Client: The target is a MerR family transcriptional regulator from Clostridia.

Target sequence: MNIKNCKRCGKLYNYTGFDLCPECFNKDEEDFVKIRDYIEKNPQATVAEVSAATEVEVKKIMDFLREGRLILGSKNTNITLICERCGKQILSGRYCESCSKELEKTLRSSLNDGITEKDSRYEKLYIRDNQKKNY

Starting minibinder: SFSIERFLEVLRMSEEEMERALLRIGERNGPEAVIRFARRLRAVGEIFGAEDKVRRVHFRVMMRLQAEQQ

Predicted starting complex, target first:
Amino acid sequence: MNIKNCKRCGKLYNYTGFDLCPECFNKDEEDFVKIRDYIEKNPQATVAEVSAATEVEVKKIMDFLREGRLILGSKNTNITLICERCGKQILSGRYCESCSKELEKTLRSSLNDGITEKDSRYEKLYIRDNQKKNY
Amino acid sequence: SFSIERFLEVLRMSEEEMERALLRIGERNGPEAVIRFARRLRAVGEIFGAEDKVRRVHFRVMMRLQAEQQ
């Protein structure tokens, strides 16, 4: 049985691999499109201006940046994002390139430790299915 | 066994290629297998700022698989 509570609304849902139920997940997709489109058309906007125009909370806009979904361009000078480890200014995500490399080492160890003979079945099945999919 | 290089190869696929691969996993081994594989794939993608493609594909596959269960 794979039922979970949505982290945002608390509703029970059949677990998808996401912490948000399908309704909240879809709302995030809608919000993301609005934010992306607004920033593209208004590159000098502050986060507060984006939030007001799109009716999306500042926290959610910052979450999209931290998740790497929303990436700042050179023209987005009125939005500041910094590396959570060292404080260097960045364009998206949580960490600058050097801090990301340190995390990658840790992640490789964790993923390799979590991959067992059972997990290797997924790799084998994936490889076979992928090889047959030629268009 | 799985390696990070394998997940990086999948991350480089187009959305359509990735979707077909996840659907085949789900059709053969069930939605739990998709969840396990796709969550790891998203974790790798997040580090490189490439999670968006994976999350879209992951969600679409799960909605299709769960709808087929009804």

Consultant: All structures and binding outcomes here are computed predictions about the interface, with no experiment behind them.

Client: What happens in the first round, with binder swaps S1→L, F2→Q and R28→F?

Consultant: Predicted binding is essentially unchanged. The binder shifts, but none of these positions holds a steady contact with the target before or after, which may explain the tolerance. The starting design stays.

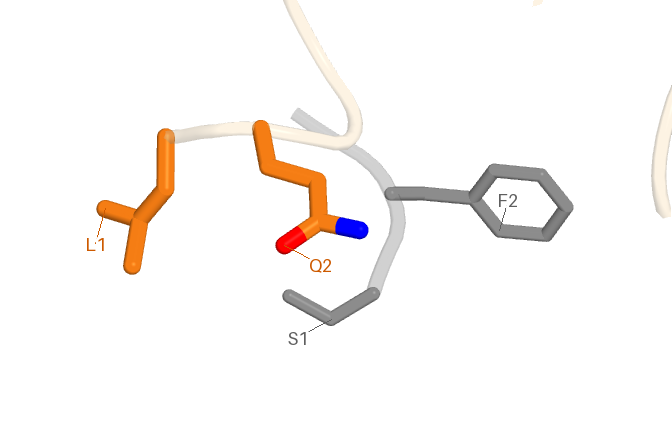
S1→L and F2→Q, with the old binder laid onto the new pose: old side chains are gray, new ones orange, and target residues, otherwise blue, are too distant to appear. Only one of the repeated predictions is pictured each time, with dashes for its possible hydrogen bonds; some don't hold up in repeat predictions, and the text doesn't count them.

Client: What about F7→I, N29→F, R39→N and I47→R?

Consultant: Predicted binding is greatly reduced, and the variant has no reliable placement. Binder I47 originally rests against target L103 and L107, a greasy patch that probably suits charged arginine poorly. Binder R39, which lies against target G17, changes too, so the cause is not isolated.

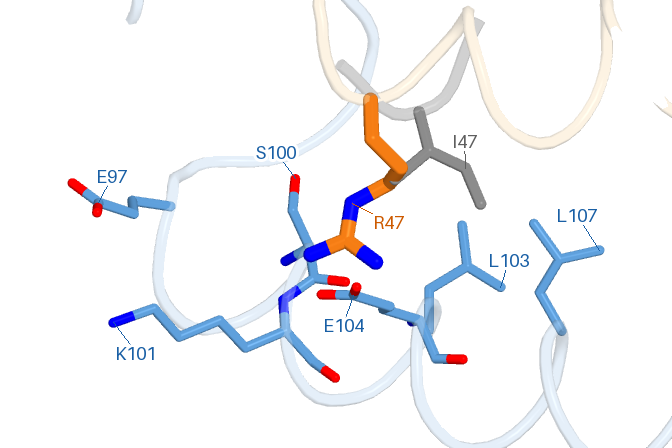
I47→R, laid onto the earlier pose, near target S100, L103, E104 and L107.

Client: And E32→W, D52→N, F59→M and M63→L?

Consultant: These sharply reduce predicted binding, leaving no trustworthy pose. Neutral asparagine cannot keep binder D52's salt bridge to target R69. Methionine also lacks the flat ring that binder F59 sets against target F18, P22, F25 and N26. Either loss could matter.

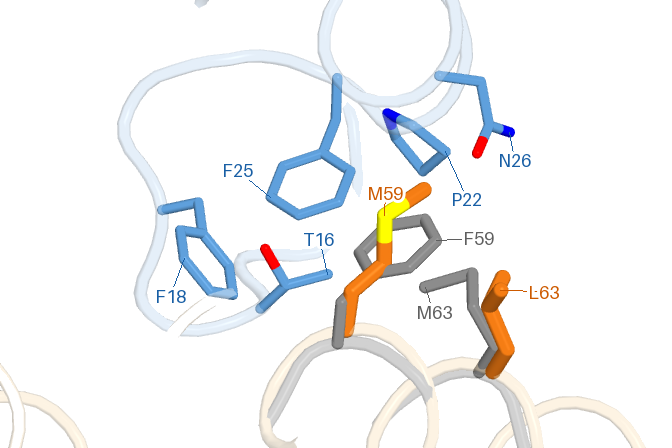
F59→M and M63→L, laid onto the earlier pose, beside target F18, P22, F25 and N26.

Client: How do I4→L, A43→E, E46→A and E51→A fare?

Consultant: Predicted binding is improved. Binder L4 keeps isoleucine's contact with target R108 and also reaches L111, perhaps because leucine branches farther from the backbone. The alanines remove negative charges near target E67, possibly easing repulsion, while binder E43 has no steady partner. No swap can take sole credit, and all four carry forward in the best design so far.

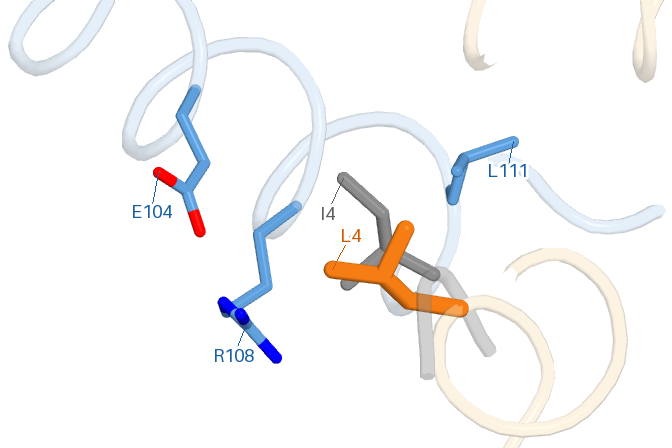
I4→L beside target E104, R108 and L111.

Client: From there, what do R6→Y, A33→W, I35→S and H58→Q do?

Consultant: They greatly reduce predicted binding. Small, polar serine gives up most of binder I35's packing along target Y15, T16 and G17, and tyrosine loses binder R6's salt bridge to target E123. Binder Q58 still hydrogen-bonds to the target's T16 backbone but leaves G17, while binder position 33 trades target Y122 for I115 and D119. A looser fit on the target's Y15 to F18 loop plausibly contributes.

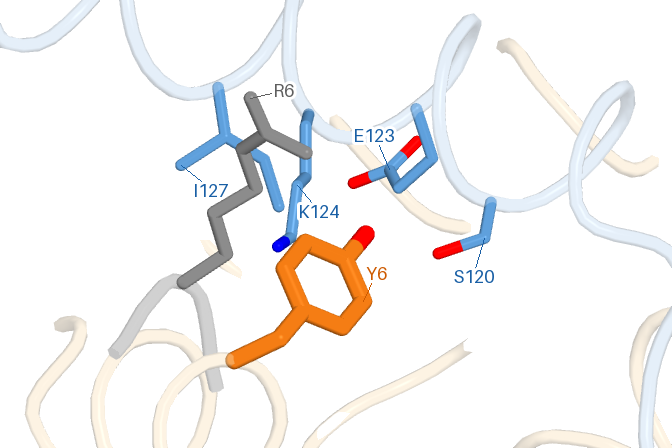
R6→Y near target S120, E123, K124 and I127.

Client: What comes of I25→F, R40→E and D52→W?

Consultant: This round improves predicted binding. Binder W52 gives up the salt bridge to target R69, lies against E67 and R69, and forms a backbone-to-backbone hydrogen bond with E67. Its broad ring probably suits the carbon-rich stems of those charged side chains.

As the pose moves, binder I47 gains a backbone hydrogen bond to target S100, binder position 40 moves from target L111 to Y122, and binder position 25 leaves target Y126. The gain belongs to the set, and all three swaps join the best design so far.

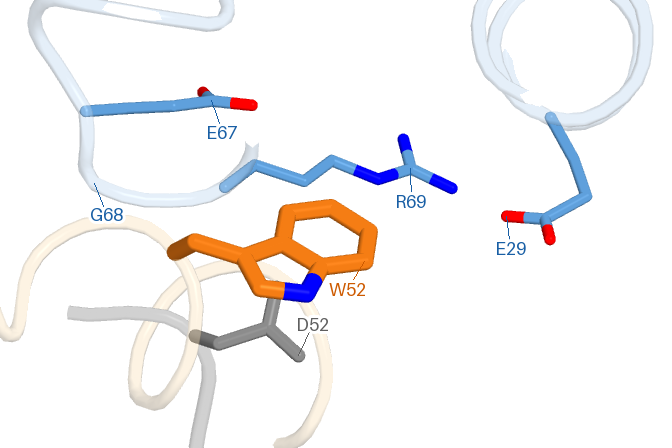
D52→W beside target E29, E67, G68 and R69.

Client: How about F25→W, A33→V, R42→M and F59→L?

Consultant: Predicted binding is much reduced. Binder L59 keeps target P22 and F25 and picks up T16, but loses F18 and N26. Binder M42 now meets target F18, while the other swapped positions stay off the target. Leucine may be a poor substitute for a ring among the target's aromatic side chains.

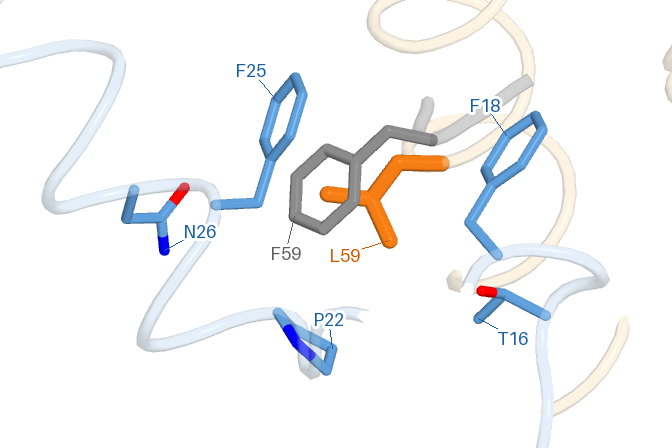
F59→L among target T16, F18, P22, F25 and N26.

Client: Suppose the swaps are R6→Y, F37→Y, R39→L and M62→F?

Consultant: The result is a large reduction in predicted binding, with no dependable pose. Beforehand, binder R6 rests on target Y126 and binder M62 on target T16. A rigid phenylalanine might fit badly where flexible methionine sits, but there are no new contacts to check that against.

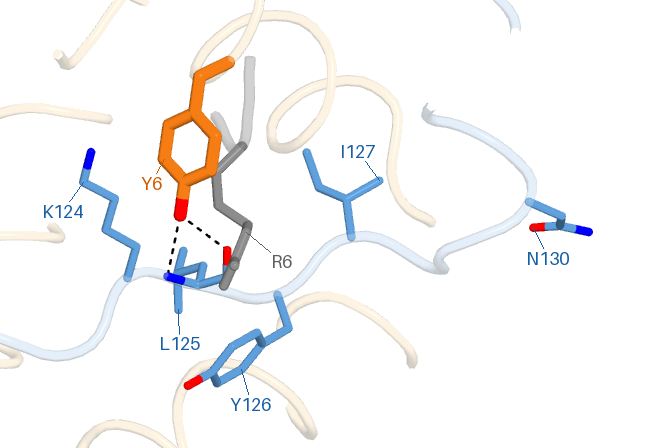
R6→Y near target L125, Y126 and I127.

Client: What follows from F2→Y, F25→L and I35→T?

Consultant: Predicted binding is reduced. Binder T35 retains target G17 but loses Y15 and T16, suggesting that threonine is too small or polar to cover this loop. In the shifted pose, binder H58 loses its hydrogen bond to target T16, and binder R55 its salt bridge to target D28. The other new side chains make no lasting contact.

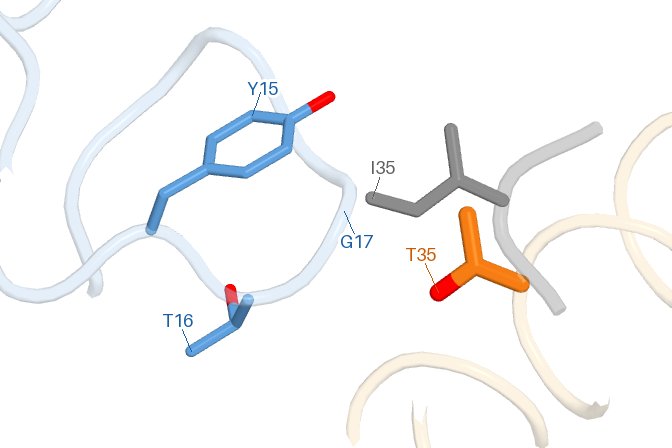
I35→T beside target Y15, T16 and G17.

Client: And a round with F2→L, E32→P, W52→F and Q66→E?

Consultant: That combination reduces predicted binding. Binder F52 keeps tryptophan's partners, though with a smaller ring. Binder E66 hydrogen-bonds to target N14 but loses glutamine's bonds to the N14 and Y15 backbone, possibly because glutamate lacks the amide donor. Proline could also disturb the binder's third helix.

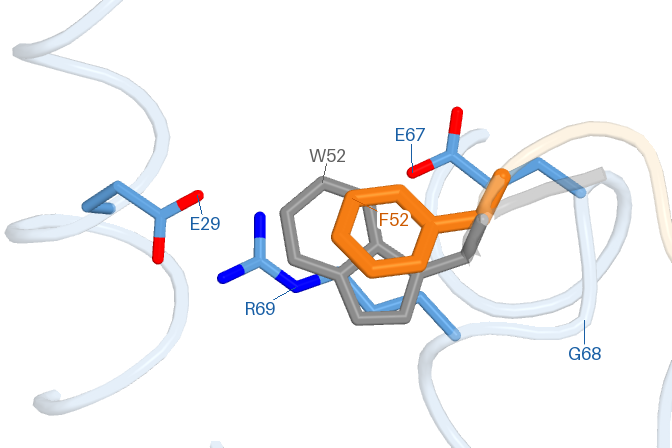
W52→F beside target E29, E67, G68 and R69.

Client: Where do S3→T, R28→Q, A50→L and H58→A lead?

Consultant: To reduced predicted binding. Binder A58 still touches target F18, but a methyl group cannot supply histidine's hydrogen bond to the T16 backbone, and the G17 contact goes too. The other swapped positions at most graze the target, making binder position 58 the likeliest contributor.

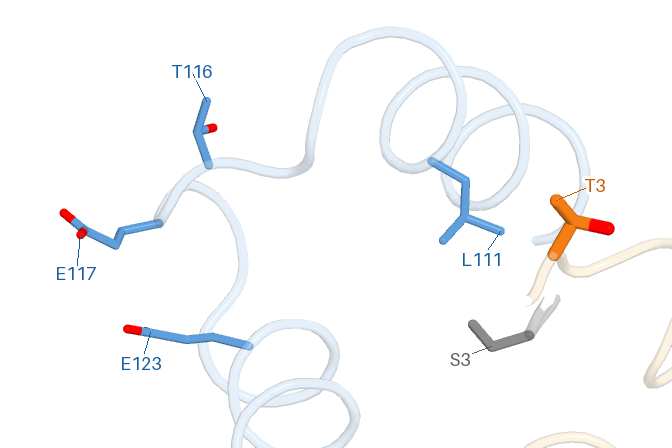
S3→T near target L111, T116, E117 and E123.

Client: What about F2→W, E40→Q, A51→R and W52→Q?

Consultant: Here predicted binding is reduced. Binder Q52 touches target F32 and hydrogen-bonds to R69, but loses the backbone bond with E67, although binder R51 stays against that residue. Binder Q40 leaves target Y122, and binder I47 comes away from target S100 and L103. The new polar contacts apparently do not make up for these losses.

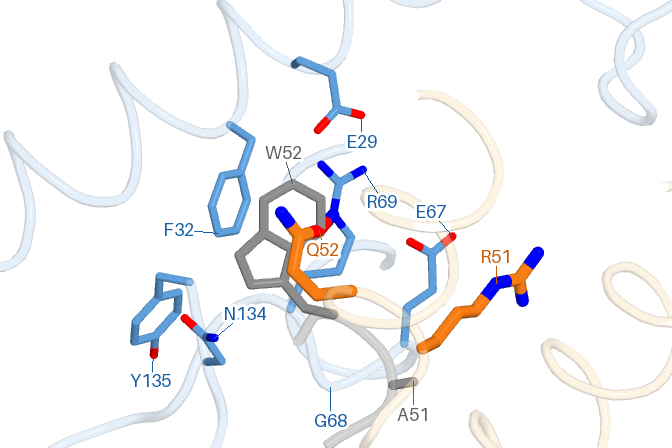
W52→Q and A51→R near target F32, E67, G68 and R69.

Client: How does the design respond to R28→H, E40→D, W52→F and F59→Y?

Consultant: Its predicted binding is strongly reduced. Binder Y59 keeps target F18 and F25 but loses P22 and N26, and binder M63 also leaves target P22. The added hydroxyl may be hard to accommodate there. Binder F52 preserves the existing contacts, but the shorter D40 loses target Y122, so tyrosine is not the only suspect.

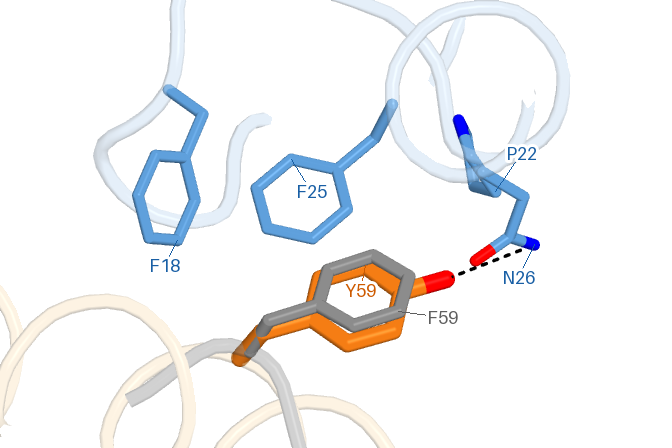
F59→Y among target F18, P22, F25 and N26.

Client: What do R6→E, F37→Y and R55→W give?

Consultant: Greatly reduced predicted binding. Binder R55 both lies against target F18 and F25 and pairs its charge with D28, whereas tryptophan keeps only the packing. Binder E6 leaves target Y126 and binder Y37 meets target L125, while binder L4 loses target L107 and L111. Both the missing salt bridge and the displaced first helix may count.

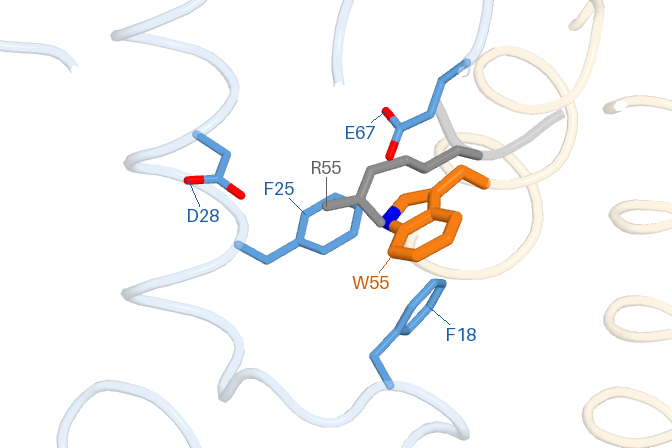
R55→W beside target F18, F25, D28 and E67.

Client: And N29→D, R55→F and H58→N?

Consultant: Predicted binding is steeply reduced. Binder F55 holds target F18 but loses F25 and the D28 salt bridge, again suggesting that a ring cannot replace arginine's reach and charge. Binder N58 preserves the hydrogen bond to target T16 but no longer covers G17.

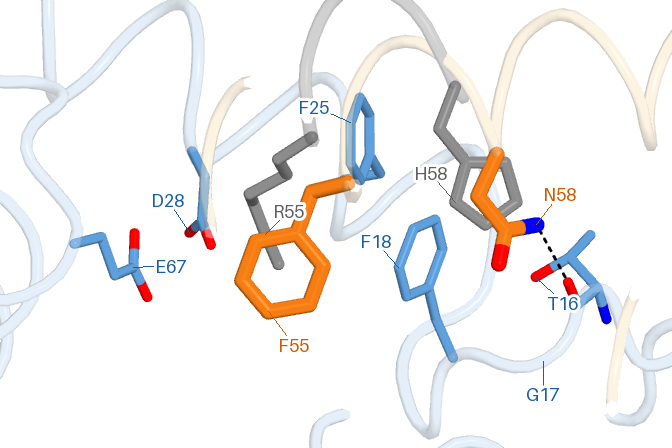
R55→F and H58→N near target T16, G17, F18, F25 and D28.

Client: What happens with F2→E, R6→I and Q66→L?

Consultant: Predicted binding stays about level, so the swaps are not kept. Binder L66 still rests on target N14 without glutamine's backbone bonds, and binder I6 leaves target Y126. Those interactions may be dispensable, or offset by new ones, including a salt bridge from binder E9 to target R128.

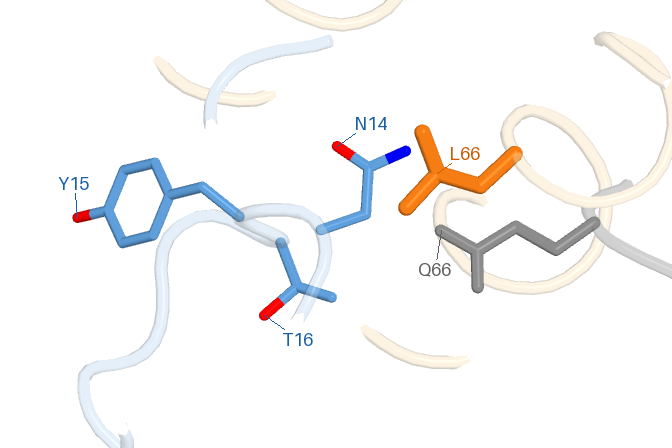
Q66→L beside target N14, Y15 and T16.

Client: How do L4→I, E32→Q, I35→L and F37→Y turn out?

Consultant: They reduce predicted binding by a wide margin. Binder I4 keeps leucine's partners, and binder Q32 and Y37 have no steady ones. Binder L35 retains target T16 but loses Y15 and G17, so isoleucine's shape may matter there. The contacts only partly explain so large a drop.

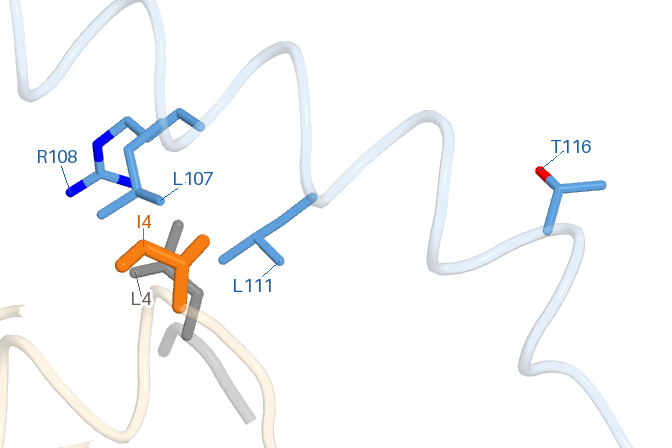
L4→I beside target L107, R108 and L111.

Client: What about R28→W, N29→D and H58→V?

Consultant: Predicted binding is reduced with this set. Binder V58 keeps target F18 but loses G17 and the hydrogen bond to T16, which valine's side chain cannot make. The other swaps remove only glancing contacts with the target's tail, so the lost histidine seems the more likely cause.

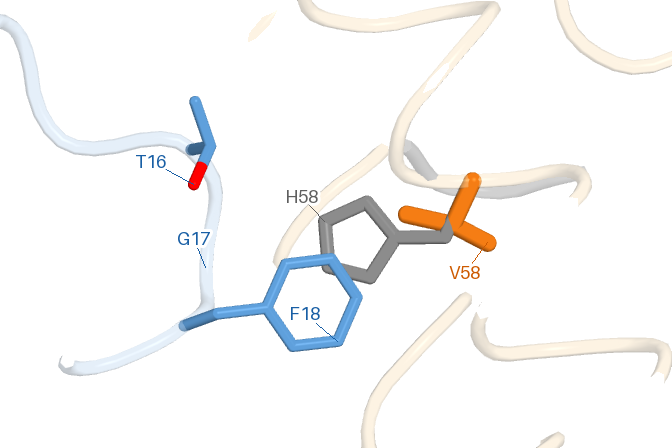
H58→V beside target T16, G17 and F18.

Client: And R28→F, N29→H, R39→L and F59→N?

Consultant: Predicted binding is heavily reduced, and the binder cannot be placed with confidence. Small, polar asparagine probably cannot fill binder F59's place against target F18, P22, F25 and N26. The other positions previously only brush the target, though their swaps could contribute.

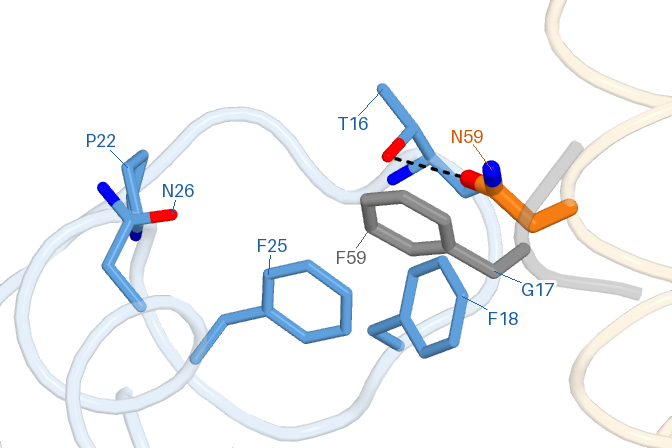
F59→N near target F18, P22, F25 and N26.

Client: Which design is best overall?

Consultant: The one carrying I4→L, I25→F, R40→E, A43→E, E46→A, E51→A and D52→W. Its predicted binding is greatly improved over the start, and its interface is modelled with confidence.

Final sequence: SFSLERFLEVLRMSEEEMERALLRFGERNGPEAVIRFARELREVGAIFGAAWKVRRVHFRVMMRLQAEQQ

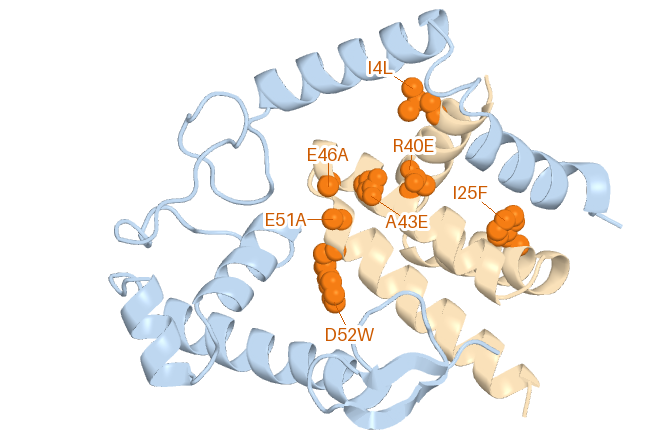
The whole final complex, with the target pale blue, the binder pale orange and side chains that differ from the start as orange spheres.

Client: What does this target want from a binder?

Consultant: Since the swaps come in groups, each preference is an inference. Along the target's S100 to L111 helix, the predictions favor hydrophobic side chains at binder L4, I47 and F48, with binder E5 pairing with target R108. Near target E67 and R69, they favor a broad ring at binder W52 and small, neutral residues at binder 46 and 51.

Around target F18 and F25, they favor binder F59's plain aromatic ring and binder R55, which packs while pairing with target D28. The target's Y15 to F18 loop is best served by binder I35 and H58. Histidine's hydrogen bond alone seems insufficient, since variants with glutamine or asparagine keep it and still fare poorly.

The predictions argue against charge at binder 47, aromatics at 55, smaller residues at 52, and even similar-looking replacements at 35 and 59. Every round with F37→Y or a replacement for binder R39 also does badly, though the contacts do not establish why. Binder positions 1, 2, 6, 28 and 66 appear to tolerate some swaps.